# Reading a minibinder interface on a MarR family regulator

The target is a DNA-binding MarR family transcriptional regulator from Actinomycetes.

Target sequence: MLHGMGMPADQRLGMDIKRVEQSLMSAKHLAVRPAGLTVPQYAALFALADNPGISGAALARTCLVTPQAMTVVLKNLEERGLVERSPHPWHRNLLETRLTEAGRMALDLADERAVAIERAIADEFTEGERATLRELLARCEQAIGRAAARQ

Starting minibinder sequence: SPENLDDWPDEELLAWTYDELYDAYDMAEQNPEENREAMRAAREGMRIIDESGDPGRTAAKAQELHRALRTQPEFRPTVGSLADFVGALERRL

Computed backbone of the complex, before any changes:
């Protein structure tokens, strides 16, 4: 009987985190699809609004996706005229990425629906509870990182 | 396919490696005394790409950067990407 050895299931948090993340992604997909965007495309446009001129690698990290995924996203967005890429003035091998006017408009349309999800989450909690939840999630991430480093 | 780095043109693989080196240097500069080796490896890797684009020499510097950063939690995503790019660059030799 190898089942039940080690840590009991009710003491593990991994499935709870996964369930919340998948629920969030499913809701975002439905929210941004009418704007003609995938969730990664929406995330890229959102991050570019906050970080004009960001590198592709930094954009992938900000969006929590792989470089391979971001390459596809950026190619699609550029082909649709939603972003533009230009060489960095001092590092000619670095491409800066910025929203176009059309990209801003697409982002605003998608974000109108996506922000409702964030508002619903925020409305479940007081300001103090939200701050505590952020701290606890950060501590969880740090603990996972320490555990991964020991491997 | 875009999910397989081995299928990327060399120029695109080097461009994304450059991005990682640049961003790692920028982050490391926030604590330069702790990150002198990382900053040097990143700068040297960027210079190699600028001057020649040699995959082997680029991979060597990206590997040095990877080793300098691998124990620092704030660089964890960069460390993962660097390992993938180093492998892809080395397979071009």
């Amino acid at each position: 009987m190898l089942h039940g050895m080690g840590m009991p299931a009710d003491q593990r948090l991994g499935m709870d985190i996964k369930r919340v993340e998948q629920s969030l992604m499913s809701a975002k997909h439905l929210a941004v699809r009418p704007a003609g965007l995938t969730v990664p495309q929406y995330a890229a446009l959102f991050a570019l609004a906050d970080n004009p001129g960001i590198s592709g690698a930094a954009l992938a990290r900000t969006c929590l996706v792989t470089p391979q995924a971001m390459t596809v996203v950026l190619k699609n967005l550029e082909e649709r005229g939603l972003v533009e890429r230009s060489p960095h003035p001092w590092h000619r091998n670095l491409l800066e990425t910025r929203l176009t006017e059309a990209g801003r408009m697409a982002l605003d349309l998608a974000d109108e629906r996506a922000v409702a999800i964030e508002r619903a989450i925020a409305d479940e909690f007081t300001e103090g509870e939200r701050a505590t939840l952020r701290e606890l999630l950060a501590r969880c991430e740090q603990a996972i990182g320490r555990a991964a480093a020991r491997q | 396919s875009p999910e397989n780095l081995d299928d990327w043109p060399d120029e695109e693989l080097l461009a994304w490696t450059y991005d990682e080196l640049y961003d790692a240097y920028d982050m490391a500069e926030q604590n330069p005394e702790e990150n002198r080796e990382a900053m040097r490896a990143a700068r040297e890797g960027m210079r190699i790409i600028d001057e020649s684009g040699d995959p082997g020499r680029t991979a060597a510097k990206a590997q040095e950067l990877h080793r300098a950063l691998r124990t620092q939690p704030e660089f964890r995503p960069t460390v993962g990407s660097l390992a993938d790019f180093v492998g892809a660059l080395e397979r071009r030799l």

All structures here are computed, and the effect of each mutation is inferred from a predicted interface rather than measured.

## Acidic positions on binder helices 1 and 2

Trial 1 makes the mutation D19T in binder helix 1. The starting sequence is the working design, and because it cannot be placed reliably on the target, D19 has no assignable contacts. The variant ranks lower, and its placement is also uncertain. Threonine removes a negative charge and adds a branch next to the backbone, which helices tend to disfavor. Either change could be responsible, and D19 stays.

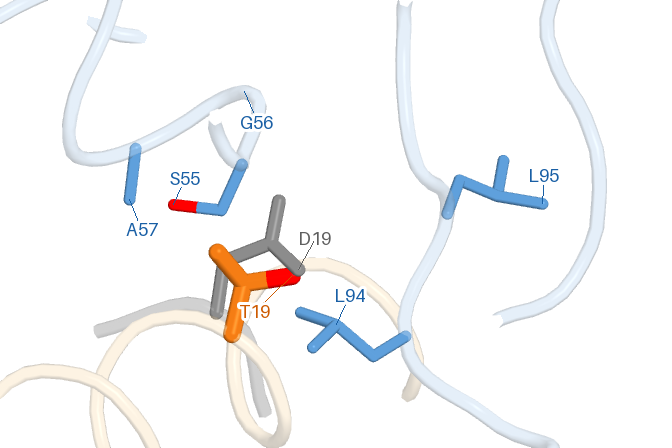
D19T is shown with target residues S55, G56, A57, L94 and L95, with the old side chain in gray, the new one in orange and the target's residues in blue. Dashes in these pictures mark polar contacts in a single prediction; the text follows the consensus of the predictions, so the two can differ.

Trial 2 reverses a charge one turn further along helix 1 with D23K, at a residue whose partners are likewise undefined. This mutation is predicted to diminish binding and is dropped. K23 has no dependable contacts either. One possibility is that this part of the binder faces positive charge on the target, which would attract aspartate and repel lysine.

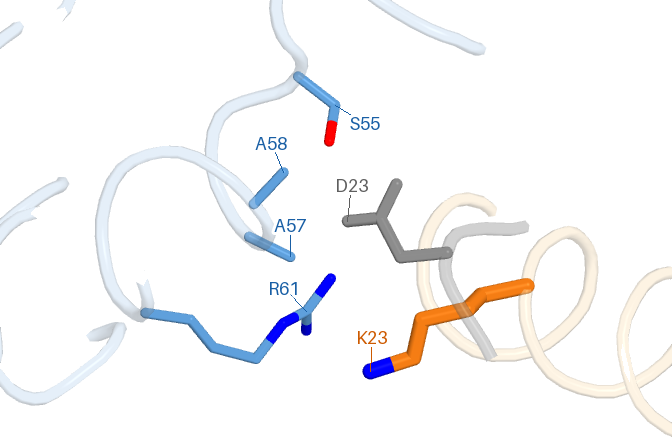
D23K is shown with target residues S55, A57, A58 and R61.

In trial 3, D50E lengthens an acidic side chain in binder helix 2, again with no established contact to start from. The result ranks below the working design and has no settled position on the target. Since the charge is conserved, the likelier cause is geometry: an extra methylene group adds flexibility and moves the carboxylate to a different place.

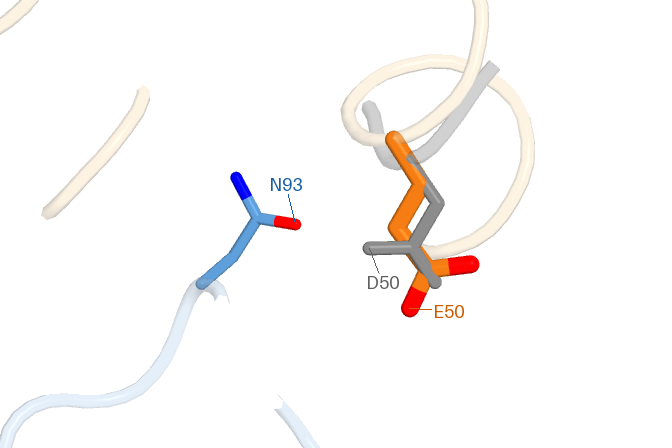
D50E is shown with target residue N93.

## Aromatic positions in the binder's N-terminal loop and helix 4

Trial 4 introduces W8T in the loop leading into binder helix 1, where the tryptophan's partners are unresolved. Predicted binding diminishes, and T8 cannot be paired reliably with any target residue. Threonine offers much less surface than an indole ring, so lost packing is a reasonable guess.

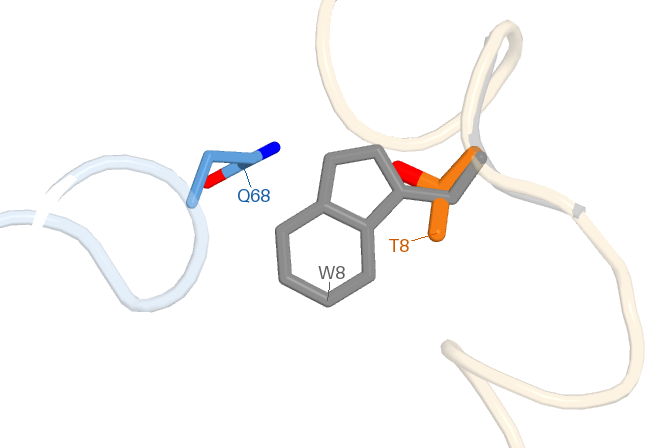
W8T is shown with target residue Q68, with the old binder laid onto the new pose.

Trial 5 turns to binder helix 4 with F85L, replacing a ring whose target contacts are unknown. The leucine variant ranks lower, and its docking remains doubtful. Both residues are hydrophobic and both suit a helix, which suggests that the size or flat shape of phenylalanine matters here.

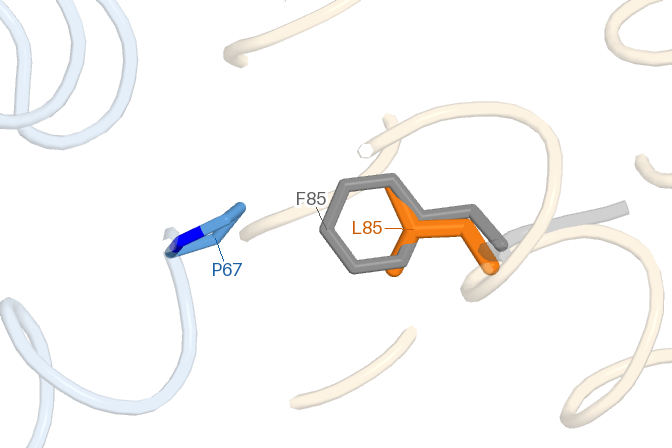
F85L is shown with target residue P67.

Trial 6 returns to the loop tryptophan, still present in the working design and still without defined partners, and makes W8L. Leucine is also predicted to diminish binding, with no trustworthy contacts to inspect. A small polar residue and a medium hydrophobic one have now both ranked below W8. The inference that fits both is that this position benefits from something particular to tryptophan, such as its broad ring.

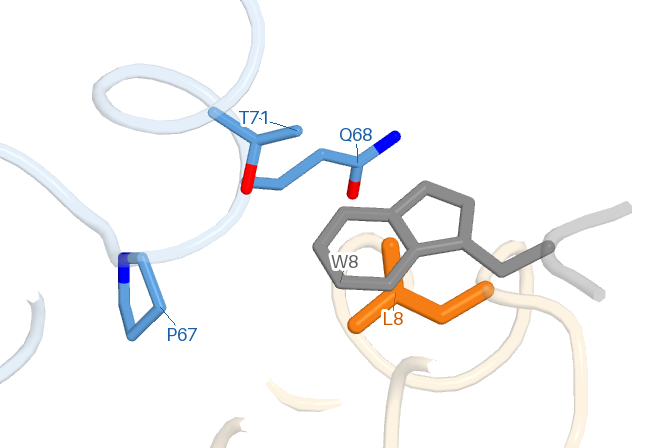
W8L is shown with target residues P67, Q68 and T71.

## Binder helix 1 and the N-terminus

In trial 7, E12I exchanges a charged side chain for a hydrophobic one early in binder helix 1. What E12 touches is uncertain. The variant falls below the working design in the ranking, and there are no reliable contacts to explain why. Glutamate often stabilizes the start of a helix, so the cost may lie within the binder itself.

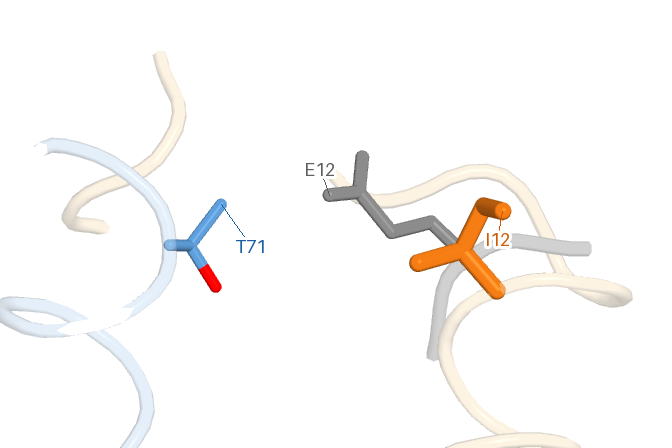
E12I is shown with target residue T71.

Trial 8 revisits binder D19, whose partners remain undefined, with D19P. The prediction is for diminished binding, again without a clear arrangement of the complex. Proline lacks the backbone NH needed for helical hydrogen bonding and may distort helix 1. Threonine also ranks lower here, so a shared explanation would be loss of the carboxylate, a less stable helix, or both.

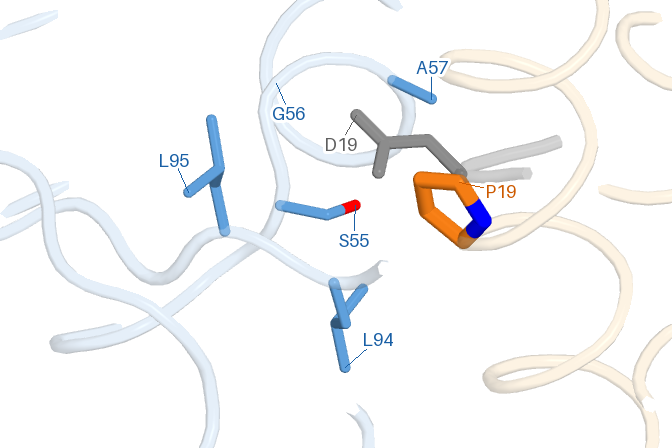
D19P is shown with target residues S55, G56, A57, L94 and L95.

Trial 9 places P2R in the loop at the binder's N-terminus, where the proline has no assigned contact. Predicted binding is essentially unchanged, and the working design keeps P2. In the variant, R2 only grazes target Q68, T71 and V72. A flexible side chain near a chain end probably buries too little surface in such an encounter to make a difference.

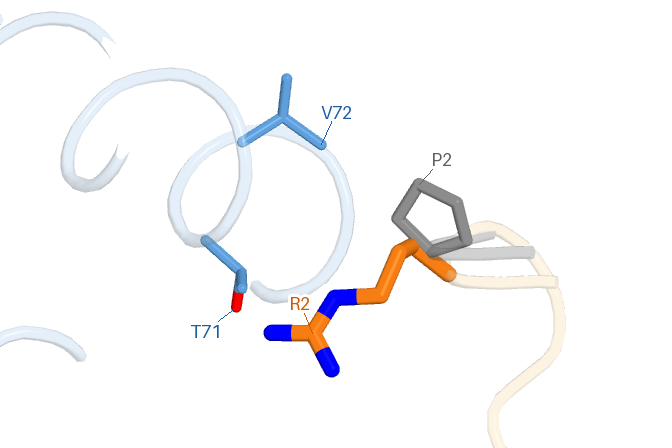
P2R is shown with target residues T71 and V72.

With E20K, trial 10 reverses the charge of another helix 1 residue whose target neighbors are unresolved. This variant ranks lower and yields no dependable placement for K20. The lysine may meet positive charge on the target, or it may simply fit less well than glutamate. The model cannot separate these readings.

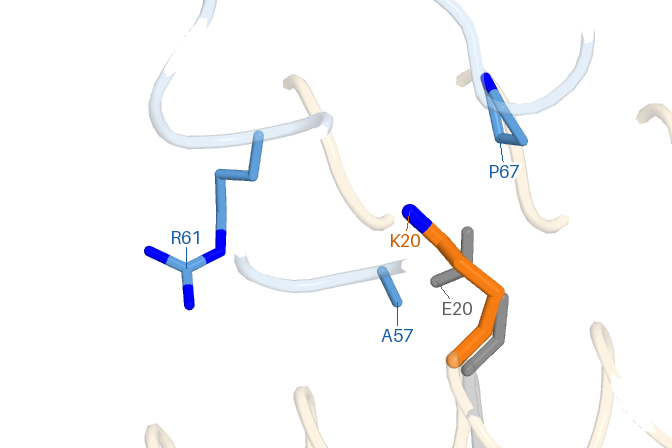
E20K is shown with target residues A57, R61 and P67.

Trial 11 makes Y22K in the same binder helix, with no firm picture of what the tyrosine touches. Binding is predicted to diminish, and the complex stays poorly defined. Tyrosine can both pack through its ring and hydrogen bond through its hydroxyl, a combination that a flexible, charged lysine may be unable to replace.

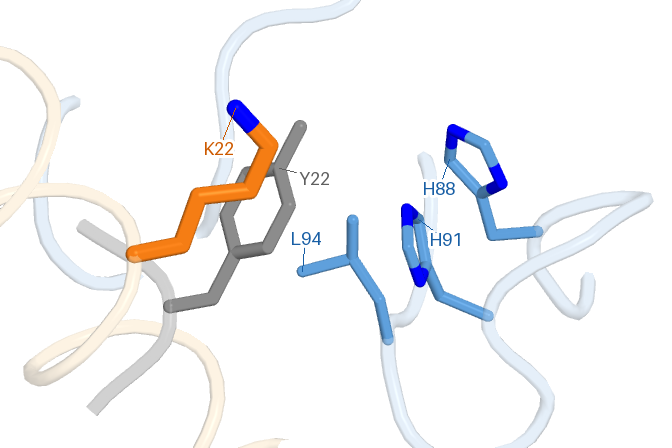
Y22K is shown with target residues H88, H91 and L94.

Trial 12 replaces a methyl group on binder helix 1 with a long, basic side chain through A15R. A15 has no assignable target contact. The mutation is predicted to boost binding, and this variant becomes the working design. The binder now has a defined position, with R15 resting against target L95. Because that partner is a leucine, the benefit probably comes from arginine's reach and packing surface. Its charged tip sits on a hydrocarbon stalk that can cover nonpolar atoms beyond the range of alanine.

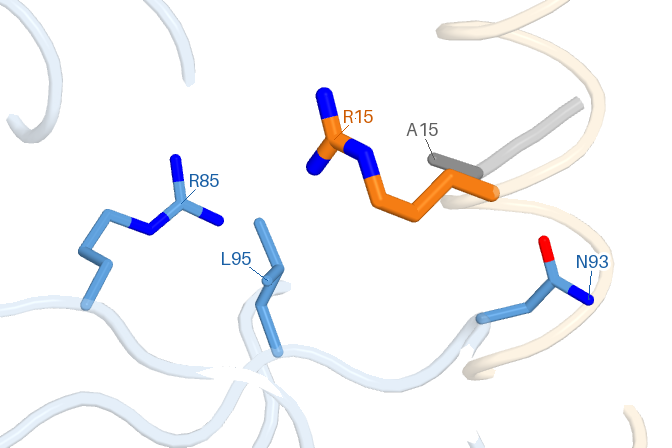
A15R is shown with target residues R85, N93 and L95.

## Binder helix 2 and the target loop around N93

Trial 13 adds I49W to the working design, which now carries R15. I49 lies in binder helix 2 and packs against target N93. The variant ranks far lower, so I49 is retained. With W49, the binder no longer has a reliable position on the target. A plausible reason is crowding: the bulky indole may not fit the space that isoleucine occupies, and could push against the target loop or disturb the binder's own helices.

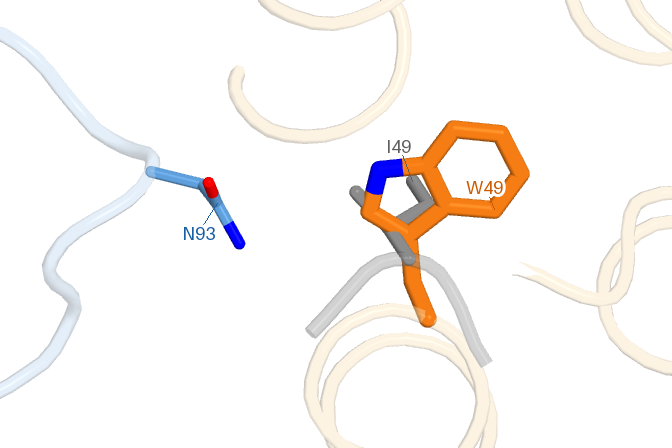
I49W is shown with target residue N93.

## Binder helix 1 and the target helices around R61 and P67

Trial 14 makes E20I in binder helix 1. In the working design, E20 lies against target A57 and forms a salt bridge with target R61. Predicted binding receives a large boost, and I20 is carried forward alongside R15.

The isoleucine packs against target P67, and contacts shift elsewhere too. Binder W16 gains a hydrogen bond to target T71, while binder D19 gains a hydrogen bond to target S55 and packing against G56. Binder P77 loses its contact with target R61. A compact hydrophobic side chain suits the nonpolar ring of proline, and it may let helix 1 settle so that neighboring residues engage better. This reading also fits E20K, although that trial used the earlier working design: lysine removes the acid too, but supplies no branched hydrophobic group. An exposed salt bridge competes with water and can be worth less than the packing that replaces it.

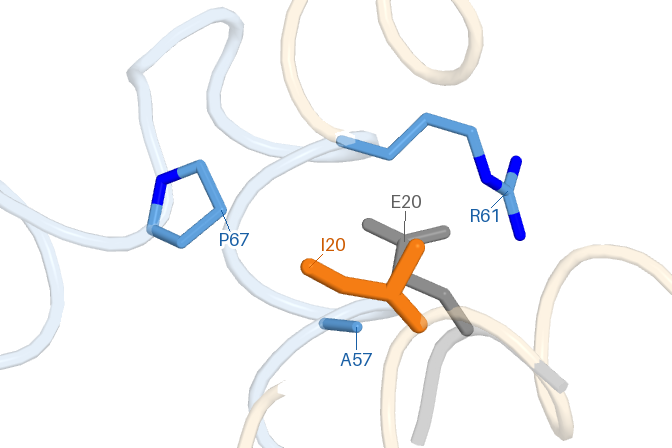
E20I is shown with target residues A57, R61 and P67.

## Binder helix 4 and the target's C-terminal helix

Trial 15 introduces R76L in binder helix 4, where R76 lies against target G145. The variant ranks higher and becomes the working design. L76 packs against target A148, and P73, in a nearby binder loop, gains contact with G145. Glycine and alanine offer no charged side chain for arginine to pair with, so a shorter, nonpolar leucine probably matches this patch better and may let the loop approach it.

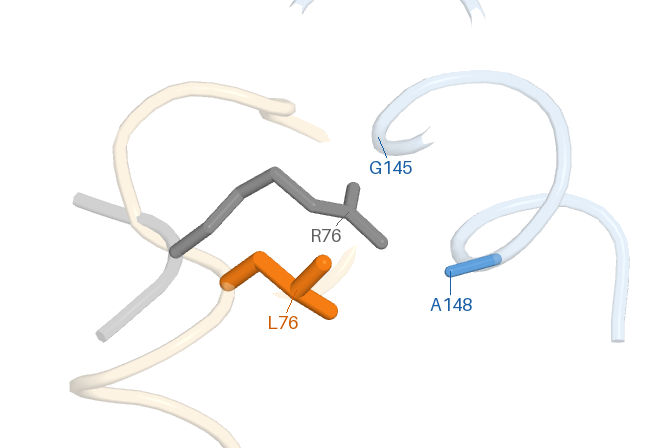
R76L is shown with target residues G145 and A148.

## The assembled interface

The best design overall carries A15R/E20I/R76L. It ranks far higher than the start, and its interface is predicted with confidence.

Final minibinder sequence: SPENLDDWPDEELLRWTYDILYDAYDMAEQNPEENREAMRAAREGMRIIDESGDPGRTAAKAQELHRALRTQPEFLPTVGSLADFVGALERRL

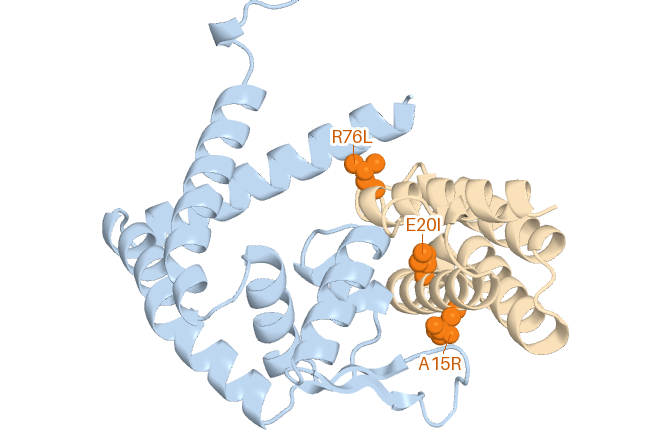
The whole final complex is shown with the target in pale blue, the binder in pale orange and the side chains that differ from the start as orange spheres.

The predictions favor an interface built around binder helix 1, with hydrophobic side chains at its center. W16 spreads over target G56, A57, P67, M70 and T71, while I20 meets P67. Beside them, the favored residues are short acids: D19 hydrogen bonds to target S55 and the backbone of G56 and A57, and D23 forms a salt bridge with target R61. Toward target residues 91 to 95, long or aromatic side chains are preferred. Binder R15 covers N93 and L95, and binder Y18 and Y22 lie against H91 and L94.

Other parts of the binder support this helix. The ring of W8 covers target Q68 and T71, that of F85 meets target P67, and D84 hydrogen bonds to target Q68. In helix 2, aspartate is favored at position 50, where it hydrogen bonds to target N93. At position 76, the preference is for a nonpolar leucine facing the target's C-terminal helix. Binder W16, Y18 and D84 are never varied, so their roles rest on modelled contacts alone.

The predictions argue against lysine at binder positions 20, 22 and 23, threonine or proline at 19, isoleucine at 12, a longer acid at 50, smaller replacements for the rings at 8 and 85, and especially tryptophan at 49. They favor hydrophobic side chains against target P67 and A148, aromatic rings beside H91 and L94, and acids positioned to reach S55 and R61.